# Substitutions in a nanobody against a Pseudomonas thioesterase

The starting design was a 123-residue nanobody modelled against a Pseudomonas thioesterase, on a site made of helices, strands and loops.

Target sequence: MNIPLPNGRPYEKALVKSEWIDLYGHMNMAYYVMLLDDLGHRILEQFGLGKGYTLELNCGLFTVEANLKYLREVCAGDPLRVELTPLSFDEKRLVTQVELYHDEQNYLSATMRQTAVHVNLDTRKVCPFGDEGRQRLQRMMDAYTSKDFDLSSRVSSD

Starting nanobody: EVQLVESGGGLVQPGRSLTLSCAASGFTISNAIGGWYRQAPGKQRELVAAILDDTTYYADSVKGRFTISRDNAKNSIYLQMNSLRPEDTALYYCAIRRISRTPFPDGDSGTYWGQGTQVTVSS

Here is the predicted structure of the unmutated complex.
Amino acid sequence: MNIPLPNGRPYEKALVKSEWIDLYGHMNMAYYVMLLDDLGHRILEQFGLGKGYTLELNCGLFTVEANLKYLREVCAGDPLRVELTPLSFDEKRLVTQVELYHDEQNYLSATMRQTAVHVNLDTRKVCPFGDEGRQRLQRMMDAYTSKDFDLSSRVSSD
Amino acid sequence: EVQLVESGGGLVQPGRSLTLSCAASGFTISNAIGGWYRQAPGKQRELVAAILDDTTYYADSVKGRFTISRDNAKNSIYLQMNSLRPEDTALYYCAIRRISRTPFPDGDSGTYWGQGTQVTVSS
């Protein structure tokens, strides 16, 4: 019994808040980073790689590099859609592309390529993904490759 | 400076309920991971339940029977233990840790522990 995600590809939505606006009437560059990181992390939660992962396994993904491209402005009240694509992972790193769209006009406003490292919260040191972490990462990569985002049929949960 | 005070433990019969409380002082719990651990005699300390914001985690052995919660106004964390079994007998510890996902994690981290409160489930 498989139930697909609402639009297939995982996303998060937001509205541009007036407090994010700079003196030119457009969203300030710093709030792009905040929003993309926050909503990108919520997308990772859908694959078991967010807060639940941290509570269960005592490890987290800490960003060490973010490369931003600002392509087209957004204004207060604009509806936004954030999408994330995992690009690669290795024994201790995950690289993602996070994209911000204007949700009604469907234009790409900004991108953030983000490199995160896996950190043990007690030691505060980089550590390898364990078997469970690697399985979740691989399932995420496979979902994006196959375009099959139905998480209800995952065998590892039972 | 940081202190965690557990309460609510005791001796109960199987099938009964207890609520454990953990009051924190010297530390604001609203942005921290809160957790309950337990240690039975001769066994290693194990995570029972954890909470961060509105996200919770439960060990398989207690899922469906225990509920962790947090009251930010009282700076307290709770563990509601229902349908208690003899194997739940242990010394229960509250634990709290700061967490940040920023690229520059704070250097002041670590887990604060309470003294523990005994729960004994015996017929």

Residues are numbered sequentially along each chain, without an antibody numbering scheme. The binder's Ile33 in CDR1 and Ala50, Leu52, Thr55 and Tyr57 in CDR2 gathered around Leu55 on a target helix, while binder Asp53 formed a salt bridge with target Lys51. CDR3 reached target Asp37, His41, Asn58, Leu121, Asp122 and Arg124. All structures and binding outcomes here were computed, not measured.

Each mutant was made from the best design so far, called the parent.

## 1. Pro103→Phe/Gly110→Gln

In CDR3, Pro103 only grazed target Thr63, and Gly110 had no lasting contact. Introduced into the binder, these substitutions gave a greatly improved predicted affinity, and the mutant became the parent.

Phe103 settled against target Phe62, Val64, Val117, Val119 and Val126, and its backbone hydrogen-bonded to that of Thr63. Gln110 found no steady partner. Covering this hydrophobic strand surface with an aromatic ring was a likely source of the gain, although neither substitution was tested alone.

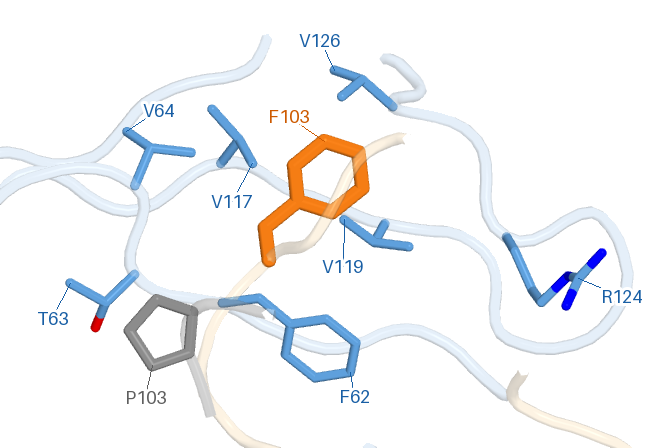
Pro103→Phe near target Phe62, Val64, Val117, Val119 and Val126, with the old side chain gray, the new one orange and target residues blue. Only one of the repeated predictions is pictured each time, with dashes for its possible hydrogen bonds; only those that persist from model to model count as bonds in the text.

## 2. Tyr57→Trp/Ser109→Asp

Tyr57 in CDR2 rested on target Leu55 and Glu56, and Ser109 in CDR3 on target Arg124. The variant's modelled grip was about as tight as before, so the parent stayed.

Trp57 touched the same residues, Asp109 only brushed Arg124, and binder Ile99 gained contact with target Leu121. The larger ring apparently found no additional partner, and the new carboxylate formed no salt bridge.

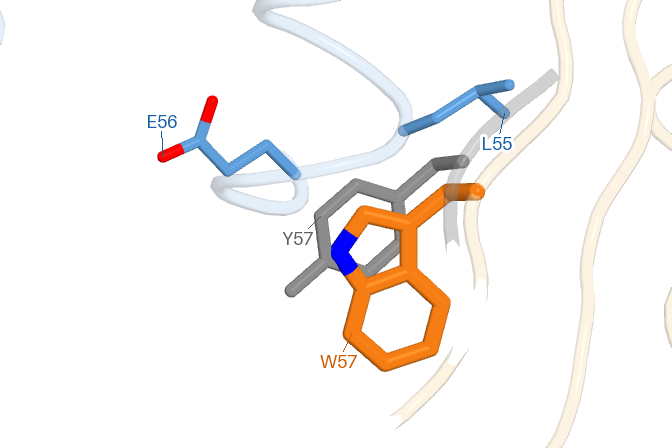
Tyr57→Trp beside target Leu55 and Glu56.

## 3. Ile33→Tyr

Ile33 in CDR1 lay against target Leu55. The binder bearing tyrosine there was predicted to stick worse than the parent and was set aside.

Tyr33 still touched Leu55. Elsewhere, binder Asp54 gained a salt bridge to target Lys51, while binder Ser109 lost target Arg124. In this setting the tyrosine made no hydrogen bond to the target, so its bulk and polar hydroxyl may have carried a cost with no return.

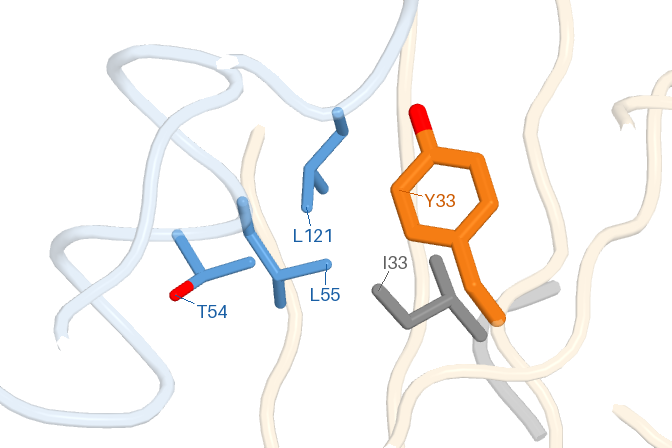
Ile33→Tyr with target Thr54, Leu55 and Leu121.

## 4. Ile33→Tyr/Asp108→Pro

The same replacement beside target Leu55 was paired with one at Asp108 in CDR3, which formed a salt bridge with target Arg124. Versus the parent, the pair was predicted to bind worse and was not kept.

Tyr33 again touched only Leu55, and Pro108 had no stable contact. Because the tyrosine alone had already been unfavorable, the decline could not be pinned on the lost salt bridge.

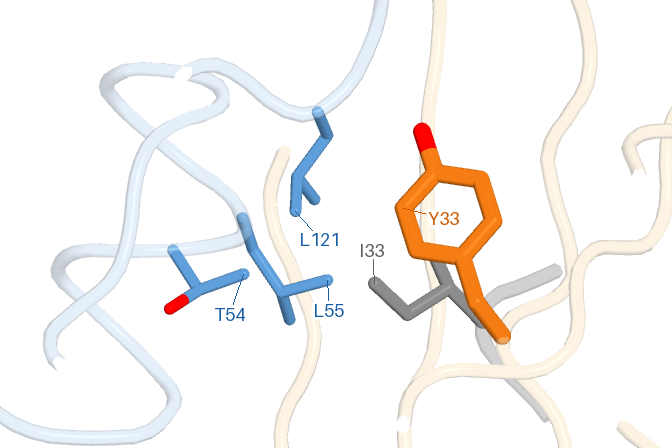
Ile33→Tyr in the double mutant, near target Thr54, Leu55 and Leu121.

## 5. Thr55→Ile/Phe103→Met

The binder's Thr55 in CDR2 touched target Lys51 and Leu55, while Phe103 covered the hydrophobic strands. For this variant, the computed affinity declined, and the parent was retained.

Ile55 kept its contacts and added target Glu45. Met103 held target Phe62, Val64, Val119 and the backbone bond to Thr63, but lost Val117 and Val126. A slender, flexible methionine probably covered the patch less fully than a ring, though Ile55 may also have contributed.

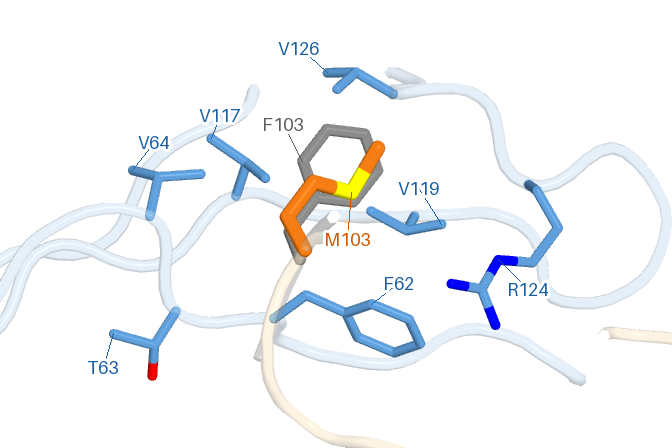
Phe103→Met among target Phe62, Val64, Val117, Val119 and Val126.

## 6. Asp106→Gly

Asp106 in CDR3 had no persistent partner on the target. Introduced into the binder, glycine left the predicted affinity essentially conserved, and the parent stayed.

Gly106 was equally unengaged, suggesting that the interface depended little on this side chain or its charge.

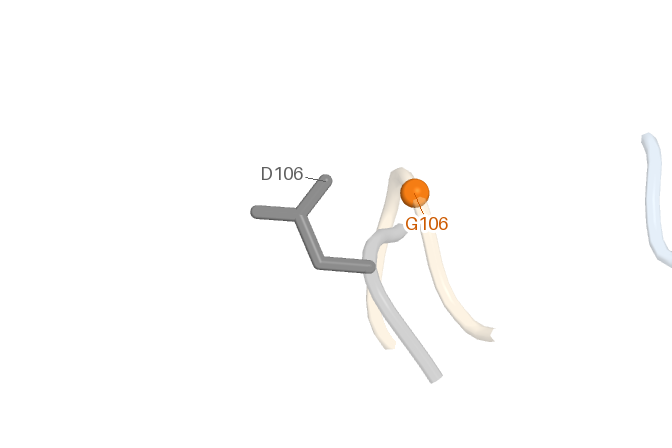
Asp106→Gly, with no target residue near enough to be drawn.

## 7. Asp108→Pro

Here Asp108, the salt-bridge partner of target Arg124, was replaced alone. The variant's predicted grip was not appreciably tighter or looser, and the substitution was not carried forward.

Pro108 only skimmed Arg124, while binder Arg101 gained a hydrogen bond to the backbone of target Leu61. Either the salt bridge was worth little, as is common when water competes for the charges, or the new bond offset it. This also pointed to Tyr33 as the liability in mutant 4.

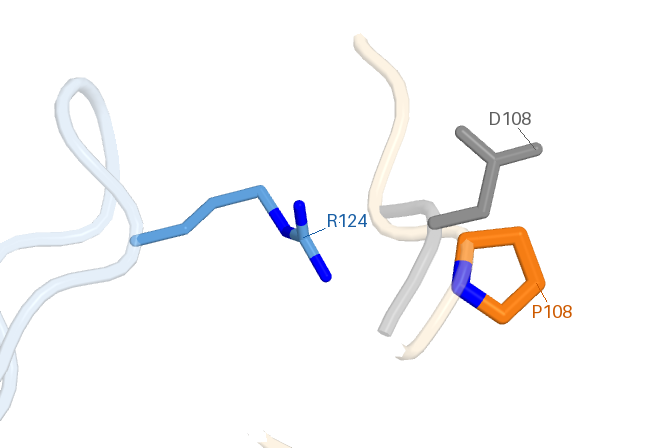
Asp108→Pro beside target Arg124.

## 8. Tyr57→Arg/Arg97→Phe

Tyr57 lay on target Leu55 and Glu56. Arg97 in CDR3 hydrogen-bonded to target Asn58, leaned on Leu121 and formed a salt bridge with Asp122. The binder bearing both substitutions was predicted to stick far worse than the parent and was dropped.

It could not be placed reliably on the target, so no new contacts could be read. Phenylalanine cannot supply arginine's polar interactions, which offered one possible explanation, but the change at position 57 could also have been responsible.

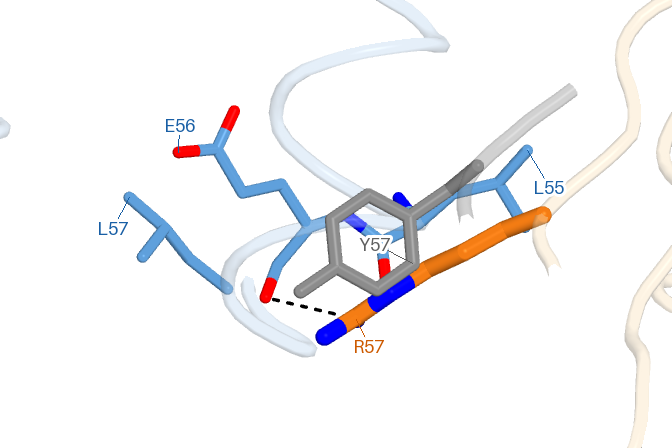
Tyr57→Arg with target Leu55, Glu56 and Leu57.

## 9. Arg101→Ser/Phe103→Tyr

Arg101 in CDR3 formed a salt bridge with target Asp37, touched His41 and hydrogen-bonded to Asp37 and Thr63. Phe103 sat on the hydrophobic strands. Versus the parent, the mutant was predicted to bind about equally well and was not adopted.

Ser101 hydrogen-bonded to Asp37 and kept the backbone pairing with Thr63. Tyr103 preserved the ring's contacts and added a hydrogen bond to the backbone of target Arg124, which binder Ser109 no longer touched. The patch seemed to accept either ring, although gains and losses may have cancelled.

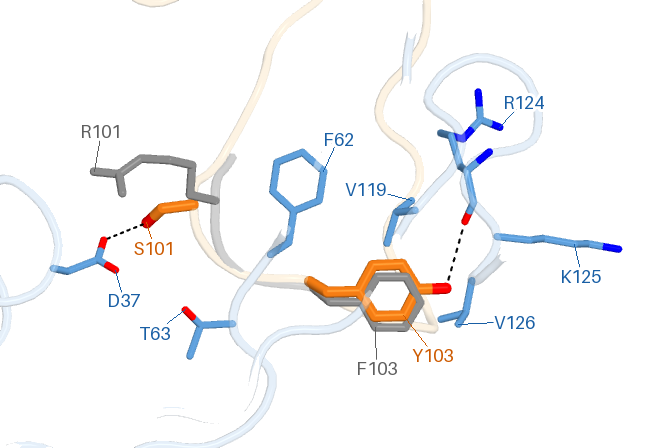
Arg101→Ser/Phe103→Tyr with target Asp37, Phe62, Thr63, Val119, Arg124 and Val126.

## 10. Arg97→Leu/Gly107→Ile

Arg97 engaged target Asn58, Leu121 and Asp122, and the backbone of Gly107, also in CDR3, hydrogen-bonded to target Arg124. For this variant, the predicted affinity declined sharply, and the parent stayed.

No dependable binding arrangement emerged. Leucine may have removed useful polar bonds, or the branched isoleucine may have prevented a loop shape that glycine allowed.

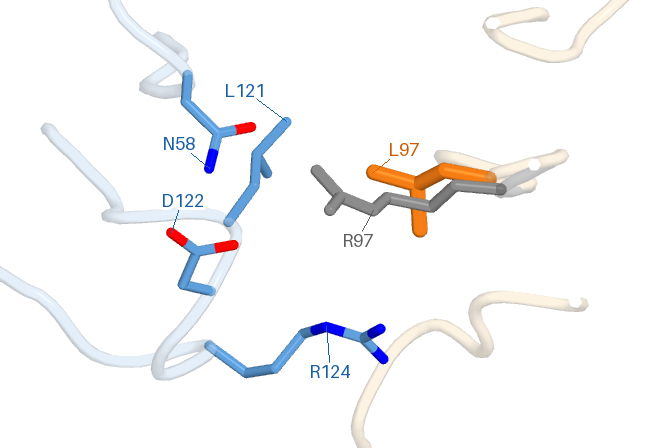
Arg97→Leu with target Asn58, Leu121, Asp122 and Arg124.

## 11. Thr102→Val

Thr102 in CDR3 made only glancing contact with target Phe62 and Thr63. Introduced into the binder, valine improved the predicted affinity, and this mutant became the parent.

Val102 touched the target just as lightly, so its own contacts did not explain the gain. Neighboring Arg101 now pressed against target Asp37 and hydrogen-bonded to the Leu61 backbone, while binder Ser109 lost its packing against target Arg124. Valine suits extended backbones and may have steadied the stretch running alongside the target strand.

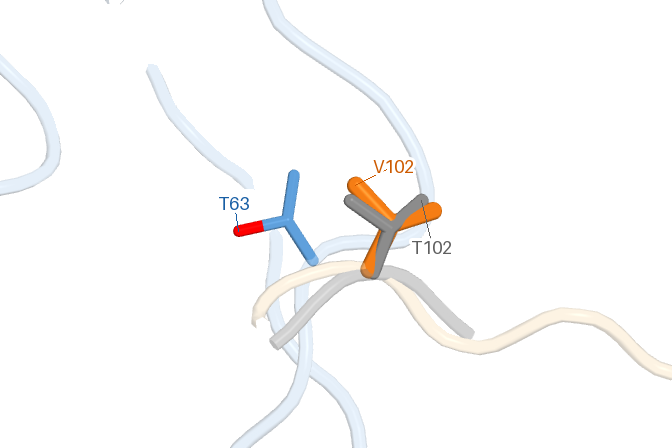
Thr102→Val beside target Thr63.

## 12. Ile99→Met/Phe104→Ile

In CDR3, Ile99 rested on target Phe62, and Phe104 scarcely reached target Arg124. The variant's modelled grip was looser than before, so it was discarded.

Met99 touched target Leu121 as well as Phe62, Ile104 had no regular contact, and binder Arg101 no longer packed against target Asp37. Either substitution might have disturbed the loop's shape enough to outweigh the added contact.

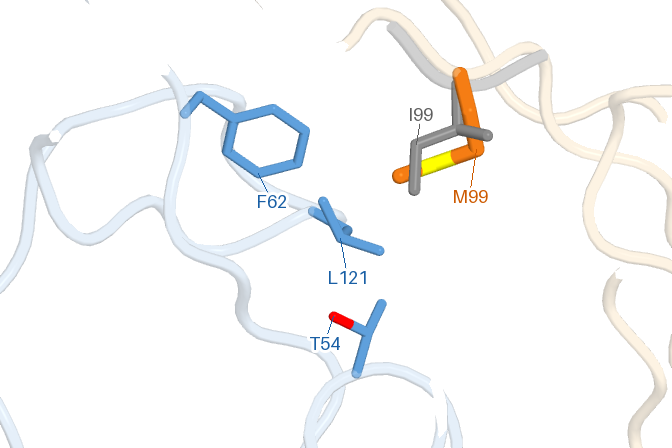
Ile99→Met with target Thr54, Phe62 and Leu121.

## 13. Ala50→Tyr/Phe103→Met

Ala50 in CDR2 touched target Leu55, and Phe103 covered target Phe62 and the nearby valines. The binder bearing these substitutions was expected to stick far worse than the parent and was not kept.

The modelled complex was too uncertain to interpret. Met103 had also been present in the weaker mutant 5, and a rigid ring at position 50 may have added crowding against the helix, but their shares remained unknown.

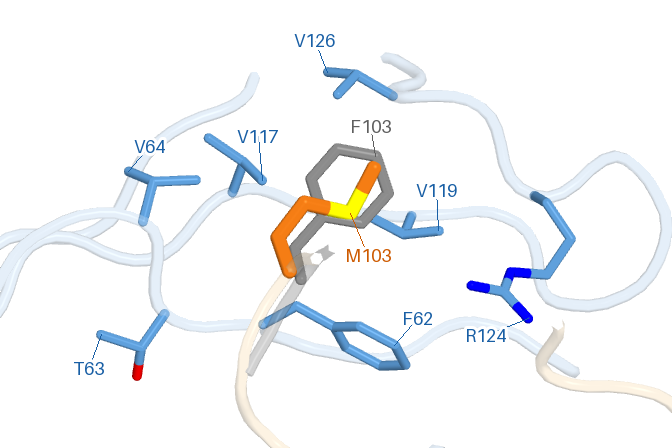
Phe103→Met with target Phe62, Thr63, Val64, Val117, Val119 and Val126.

## 14. Ile33→Tyr/Ala50→Arg

Ile33 and Ala50 both made nonpolar contact with target Leu55. Versus the parent, the double mutant was predicted to bind better, and it became the new parent.

Tyr33 now packed against target Thr54, Leu55 and Leu121 and hydrogen-bonded to Asn58 and the Thr54 backbone. Arg50 lay along target Leu55 and Asn58 and bonded to the Leu55 backbone. Binder Arg97 gave up its bonds to target Asn58 and Asp122, while Arg101 gained one to target His41.

Tyr33 had been unfavorable alongside Ala50. Arginine, long and flexible with a hydrogen-bonding tip, probably helped seat the helix so that the tyrosine's hydroxyl found partners.

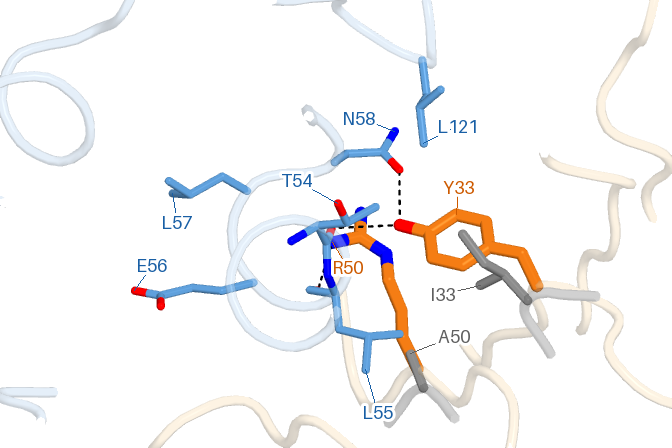
Ile33→Tyr/Ala50→Arg with target Thr54, Leu55, Asn58 and Leu121.

## 15. Arg50→Ala/Arg97→Lys

Arg50 held target Leu55 and Asn58, while Arg97 now touched target Leu121 and bonded to its backbone. For this variant, the computed affinity fell steeply, and the parent stayed.

Ala50 hardly reached Leu55, and binder Tyr33 lost its hold on target Thr54 and Asn58. Lys97 engaged target Asn58, Leu121 and Asp122 much as arginine originally had. Lost support for Tyr33 therefore seemed the likelier cause, though the lysine could not be cleared.

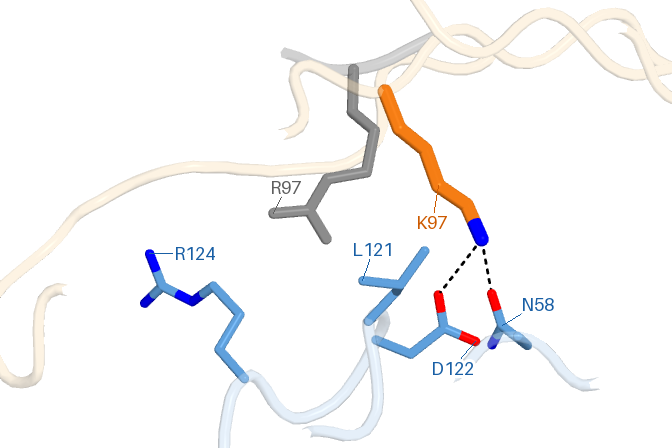
Arg97→Lys with target Asn58, Leu121, Asp122 and Arg124.

## 16. Arg50→Val

Arg50, which bonded to the backbone of target Leu55 and lay against Asn58, was replaced alone. Introduced into the binder, valine severely compromised the predicted affinity and was rejected.

Val50 still touched Leu55, but its side chain could not hydrogen-bond. Binder Tyr33 lost its bonds to target Thr54 and Asn58, Arg97 returned to target Asn58 and Asp122, and Arg101 lost its packing against target Asp37. This single substitution showed the importance of Arg50 in this parent and supported the inference that it worked together with Tyr33.

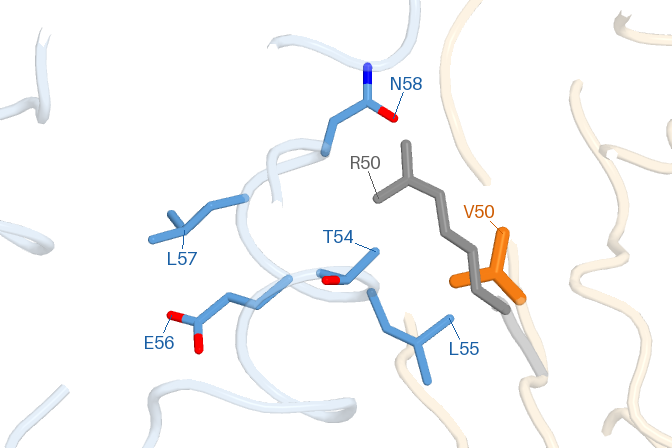
Arg50→Val with target Thr54, Leu55, Glu56, Leu57 and Asn58.

## The best design and what the target wants

Mutant 14 was the best overall, carrying Ile33→Tyr/Ala50→Arg/Thr102→Val/Pro103→Phe/Gly110→Gln. It was predicted to bind far better than the starting design, with a confidently modelled interface.

Final nanobody: EVQLVESGGGLVQPGRSLTLSCAASGFTISNAYGGWYRQAPGKQRELVARILDDTTYYADSVKGRFTISRDNAKNSIYLQMNSLRPEDTALYYCAIRRISRVFFPDGDSQTYWGQGTQVTVSS

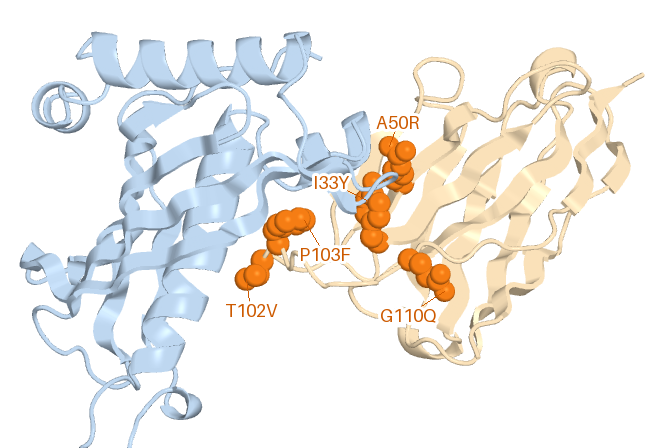
The whole final complex, with the target pale blue, the binder pale orange and side chains that differ from the start as orange spheres.

On the target's strands, the predictions favored an aromatic residue at binder position 103 to cover Phe62 and the surrounding valines, with the backbone at 101 and 103 paired to target Thr63. Between those positions, valine was preferred to threonine. Around target Leu55, they favored Tyr33 together with Arg50, combining packing with hydrogen bonds to the helix backbone and Asn58. Binder Leu52, Thr55 and Tyr57 completed that packing, and Asp53 paired with target Lys51.

The predictions disfavored Tyr33 without Arg50. Mutants that carried Met103, Tyr50 or the Met99/Ile104 pair, or that replaced Arg97, also fared worse, although none of those substitutions was tested alone. Binder positions 106 and 108 tolerated the loss of their charge, but gained nothing from it.